# Side-chain replacements in a minibinder against a recombinase domain

The target is a resolvase/invertase-type recombinase catalytic domain-containing protein from the Patescibacteria group.

Target sequence: MENKNNNALVYARVGTGKQCGKSESIVGQIRSCSKQAEKDGYIVAEKISDSGSANNIRRLGLKKLIDSVRKNKIGMVYVRDHSRLSRNLGDYVSLLNLFAKHEVELRIVKKN

Starting minibinder: MKKKILKKVLKELKKFMKKVKKKKRLRKKFKYMFELLIEMEKDGELTKEEVQEAVKMVKKVVESL

Backbone model:
Amino acid sequence: MENKNNNALVYARVGTGKQCGKSESIVGQIRSCSKQAEKDGYIVAEKISDSGSANNIRRLGLKKLIDSVRKNKIGMVYVRDHSRLSRNLGDYVSLLNLFAKHEVELRIVKKN
Amino acid sequence: MKKKILKKVLKELKKFMKKVKKKKRLRKKFKYMFELLIEMEKDGELTKEEVQEAVKMVKKVVESL
Repeated sequence: MENKNNNALVYARVGTGKQCGKSESIVGQIRSCSKQAEKDGYIVAEKISDSGSANNIRRLGLKKLIDSVRKNKIGMVYVRDHSRLSRNLGDYVSLLNLFAKHEVELRIVKKN
Repeated sequence: MKKKILKKVLKELKKFMKKVKKKKRLRKKFKYMFELLIEMEKDGELTKEEVQEAVKMVKKVVESL
């Protein structure tokens, strides 16, 4: 049975401070993640980004990601690394639980 | 100092990953937790508070098994 959630969401985040210069730009992250999602056979339905700390609970982009997962709009989430989503282990586990509940798979897009 | 505590957390995580070998979804969750902690350590931004929270969370997840 084909999964009607052939839609993928790409999430990107850049931080502040000294590490900002070592992080891929939002455009680069979205491009790399979108390329991988399309290569995997998914439609990139949403491209979402945030600016600021991974521990900032006011991340509007993260809120949109969570909303899309809860509404069963997507089957895949693509990010450049785990810390794009969170640097708080508890919050990260909560996200993983939410993804599992809604049958959403998380994909980390390694360096290219 | 922070590296020694983190190494202990990673070692305990690795032990628990081995114990849950029969549940694919649970192994994946532990693997992702492990990888996040490695990323945080590499960034050099891992604080004492973050390490303490990681320890608590690992214990909580293990206890929910």

All structures and outcomes here were computed by a structure prediction model, and no binding was measured.

## Trial 1: E45A

E45A was predicted to bind worse than the starting design, which remained the incumbent. E45, in a binder loop, had only grazed target Q19 and R87, yet the alanine variant could not be placed reliably on the target. The lost negative charge near R87 may have mattered, but such faint contacts did not explain the result.

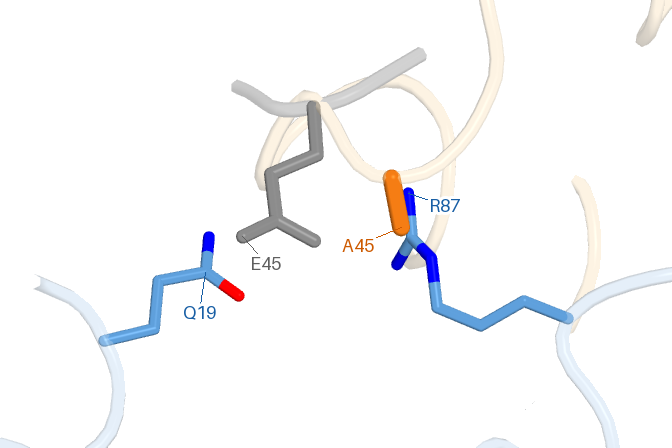
E45A near target Q19 and R87, with the variant laid onto the earlier pose (old side chain gray, new one orange, target residues blue). These views use one predicted model apiece and draw its polar contacts as dashes; the text counts only contacts that most of the models share.

## Trial 2: E50D

E50D ranked better and became the incumbent. In binder helix 3, glutamate had formed a salt bridge with target R87. The shorter aspartate gave this up and lay at the edge of target L89, while binder E53 came to rest against that leucine. The gain may have come from a better seating of helix 3, outweighing the lost ion pair.

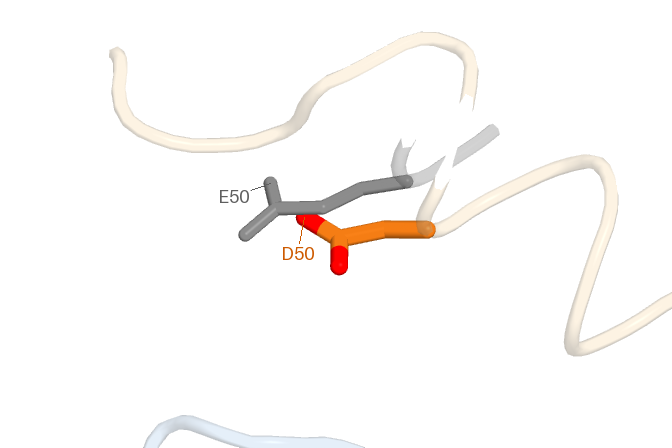
E50D, with the old binder laid onto the new pose and no target residue close enough to draw.

## Trial 3: L36M + M57Q

L36M + M57Q was predicted to boost binding, and both replacements were kept. In binder helix 2, the longer, more flexible M36 retained leucine's contacts with target H82, S83, L89 and Y92 and also reached S86. In helix 3, Q57 still met target V93 but no longer L89.

Binder D50 gained a hydrogen bond to the target L89 backbone, and binder E53 reached target G90. Binder D43 and E45 lost salt bridges to target R87, suggesting that this arginine was a dispensable partner. Neither replacement could be credited alone.

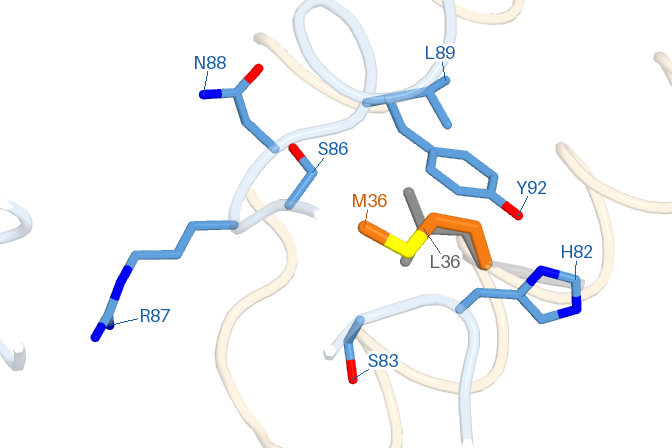
L36M among target H82, S83, S86, L89 and Y92.

## Trial 4: K29V + E39H

K29V + E39H ranked far worse and was discarded. Both positions lay in binder helix 2. K29 had hydrogen-bonded to target N97, while E39 had hydrogen-bonded to the backbone of target H82 and S83 and to the S83 side chain, despite the like charge of target D81 nearby.

The variant had no dependable docking position. Valine has no polar side chain, and histidine is a poor substitute for a carboxylate, so either replacement could have removed an anchor.

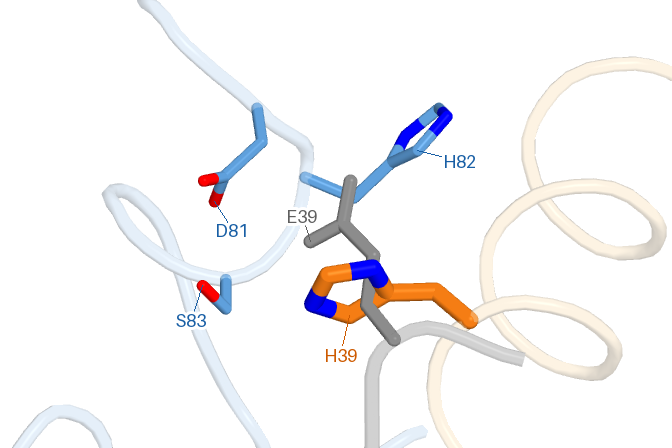
E39H beside target D81, H82 and S83.

## Trial 5: E35A + E53D

With E35A + E53D, the binder was much less likely to bind, by the model, and the incumbent stayed. Binder E35, in helix 2, had leaned on target H82 and hydrogen-bonded to it, while binder E53 had covered target L89 and G90. Alanine cannot make that bond, and aspartate offers less nonpolar surface. No trustworthy complex emerged, leaving the share of each replacement unknown.

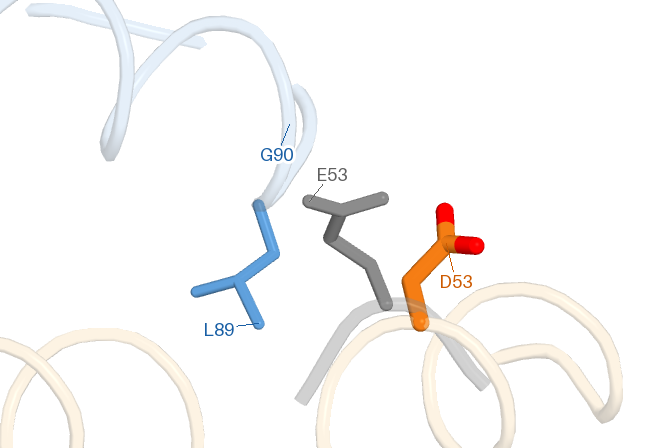
E53D near target L89 and G90, with the variant laid onto the earlier pose.

## Trial 6: M33I

M33I was computed to be favorable and joined the incumbent. Both side chains, projecting from binder helix 2, rested on target L89 and V93, so no new partner accounted for the gain. The branched, less flexible isoleucine may have fitted this hydrophobic patch more snugly.

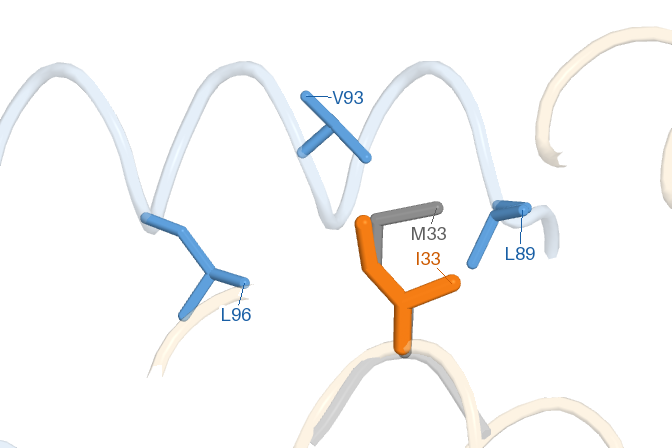
M33I facing target L89, V93 and L96.

## Trial 7: Y32H + D43K

The model predicted better binding for Y32H + D43K, and this pair in binder helix 2 was carried forward. Y32 had lain against target H82, L96 and L106 and hydrogen-bonded to the L106 backbone. The smaller histidine ring lost that bond but kept those neighbors and also met target Y92.

Binder D43 had only skimmed target K18 and S83. Lysine formed a salt bridge with target D81 and a hydrogen bond to S83, although it also approached the positive target R84. Charge pairing was a plausible benefit, but the replacements were not tested separately.

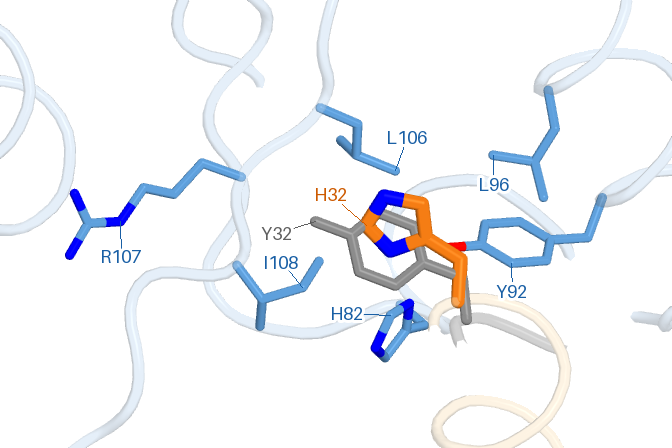
Y32H among target H82, Y92, L96 and L106.

## Trial 8: M36Y + E39K

M36Y + E39K was predicted to diminish binding and was not kept. The bulkier Y36 reached target N88 and hydrogen-bonded to the L89 backbone, but lost methionine's contacts with target S83 and S86. Binder K39 formed a salt bridge with target D81, giving up glutamate's hydrogen bonds to H82 and S83.

Meanwhile, binder K43 lost its own bridge to D81 and moved away from R84, and binder M40 left target N88. Relieving charge repulsion apparently did not pay for these losses, though the tyrosine's bulk may also have contributed.

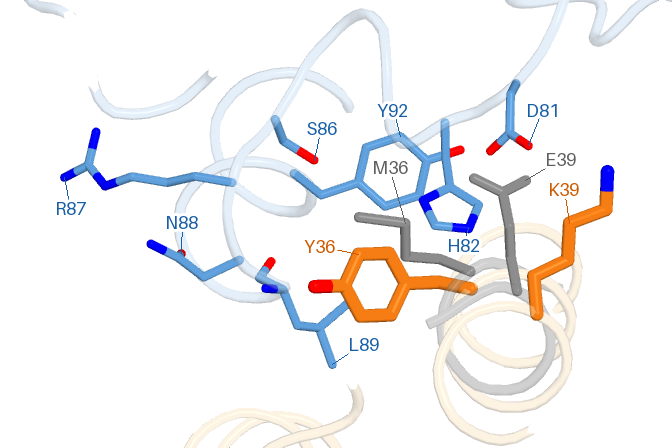
M36Y + E39K beside target D81, H82, S86, N88, L89 and Y92.

## Trial 9: R25K + V62A

R25K + V62A ranked better, giving a new incumbent. In binder helix 2, R25 had only brushed target A100 and E103, whereas lysine formed a salt bridge with E103. Position 62, in helix 3, had no lasting target contact as valine or alanine. The new ion pair was the visible candidate for the gain, but an indirect effect of A62 could not be excluded.

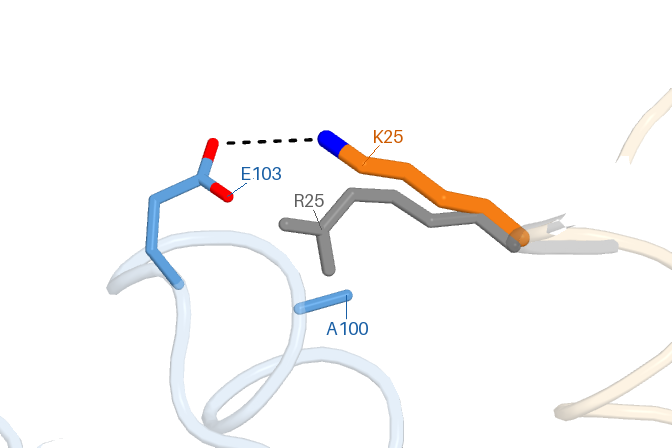
R25K near target A100 and E103.

## Trial 10: E53V + A54G

E53V + A54G was computed to be unfavorable, so the incumbent stood. Binder V53 covered target L89 and G90 as glutamate had, position 54 remained at the fringe of L89, and binder L37 gained contact with that leucine. These contacts did not explain the decline. Glycine's low helix propensity may have loosened helix 3.

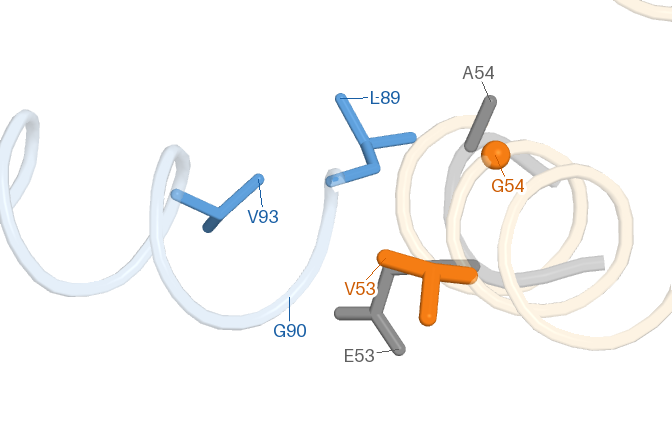
E53V + A54G near target L89, G90 and V93.

## Trial 11: E53V

E53V alone left predicted binding about the same and was not adopted. Valine again lay on target L89 and G90, and binder L37 again met L89. Position 53 therefore seemed to need some nonpolar surface more than a charge. The comparison also pointed to A54G as the likely liability in trial 10.

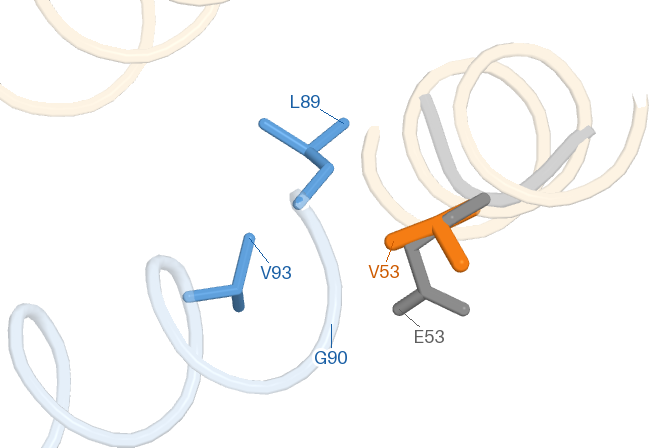
E53V facing target L89, G90 and V93.

## Trial 12: I5L + L26H

The binder carrying I5L + L26H was predicted to bind worse and was set aside. Neither position 5, in helix 1, nor position 26, in helix 2, touched the target consistently before or after. Any explanation was therefore indirect, such as altered packing between the binder's own helices.

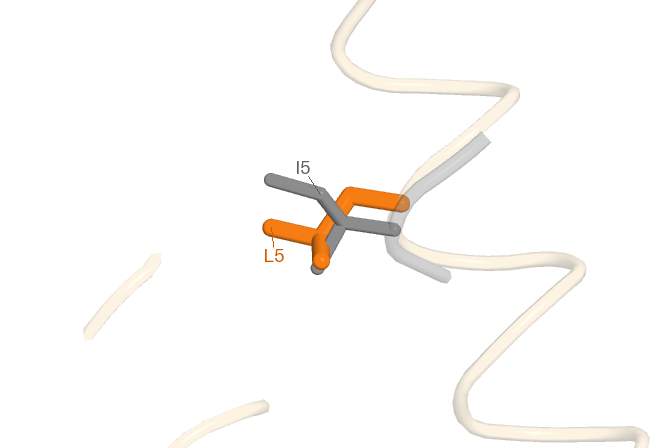
I5L, with no target residue close enough to draw.

## Trial 13: I5L + V61I

I5L + V61I ranked worse than the incumbent and was dropped. Position 61, in binder helix 3, stayed clear of the target, as did position 5. Binder L37 gained contact with target L89, which did not explain a decline. I5L was shared with trial 12 and thus suspect, but it was never tested alone.

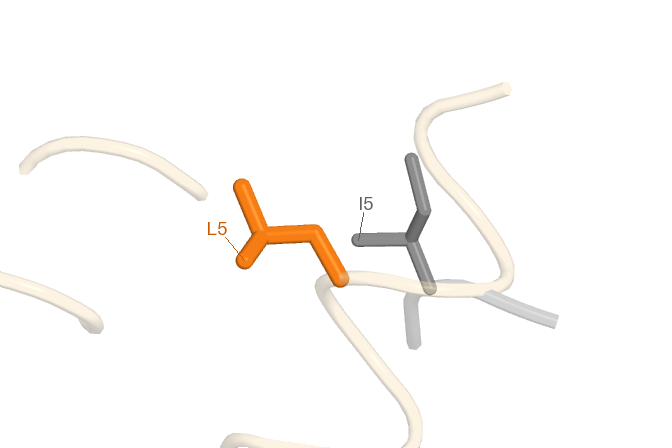
I5L, without any target residue in drawing range.

## Trial 14: K22H + E53V

K22H + E53V made little difference to predicted binding, and the incumbent was retained. Position 22, in a binder loop, made no steady contact as lysine or histidine. Binder V53 and L37 behaved as in trial 11, suggesting that the loop replacement was tolerated but added nothing.

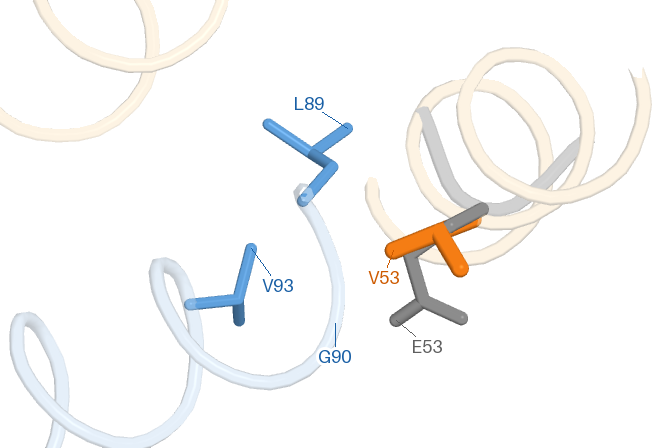
E53V alongside target L89, G90 and V93.

## Trial 15: K48M + V55E

K48M + V55E made the design less likely to bind, by the model, and was rejected. Both positions lay in binder helix 3, without persistent target contacts in either design. The interface offered no explanation, although these changes in charge and hydrophobicity could have unsettled the binder's fold.

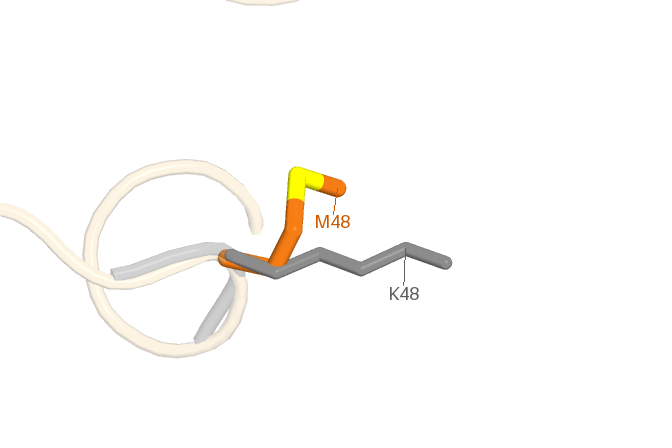
K48M, with no target residue near enough to be shown.

## Trial 16: K29S

K29S was predicted to bind far worse and was not retained. The short serine lost lysine's hydrogen bond to target N97 and only grazed target L96. The losses spread along binder helix 2: I33 left target L89, M36 left S83, and E39 no longer lay against D81. Lysine's reach and polar tip probably helped hold the helix in place, and their absence might also explain trial 4.

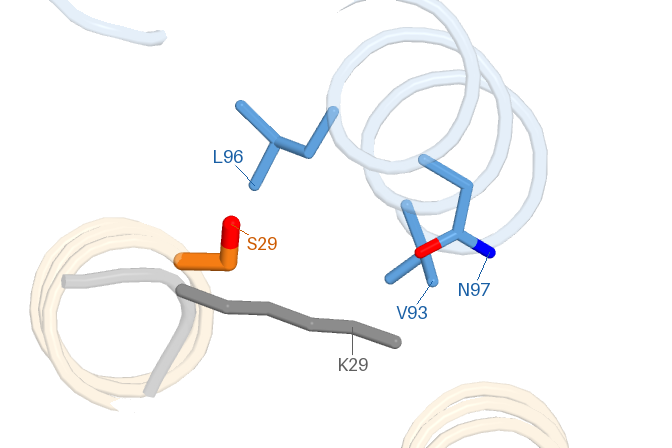
K29S near target V93, L96 and N97.

## The final design

The best design came from trial 9 and carried R25K + Y32H + M33I + L36M + D43K + E50D + M57Q + V62A. It ranked far better than the start, and its interface was predicted with confidence.

Final sequence: MKKKILKKVLKELKKFMKKVKKKKKLRKKFKHIFEMLIEMEKKGELTKEDVQEAVKQVKKVAESL

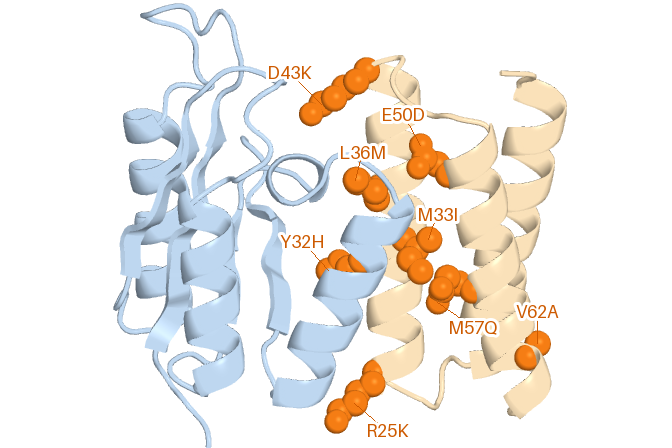
The final complex, with the target pale blue, the binder pale orange and side chains differing from the start as orange spheres.

## What the predictions favored

Binder helix 2 carried most of the interface. Against the target surface formed by H82, L89, Y92, V93 and L96, the predictions favored a ring at binder position 32, a branched hydrophobic side chain at 33 and a flexible one at 36.

Polar contacts framed this center. The clearest requirement was a long hydrogen-bond donor, lysine, at binder position 29, facing target N97. Glutamates at binder positions 35 and 39 bonded to the target H82–S83 segment, and lysines at 25, 28 and 43 paired with target E103, E105 and D81, respectively. None of these glutamates or paired lysines was varied alone.

In binder helix 3, the predictions favored aspartate at 50 beside target L89, accepted glutamate or valine at 53, and accommodated Q57 against target V93. Salt bridges to target R87 appeared expendable.

The predictions argued against shortening binder K29, placing glycine at 54 or replacing E45 with alanine. Paired replacements that removed binder E35 or E39 also fared poorly, as did several pairs away from the interface, so a position without target contacts was not necessarily free to change.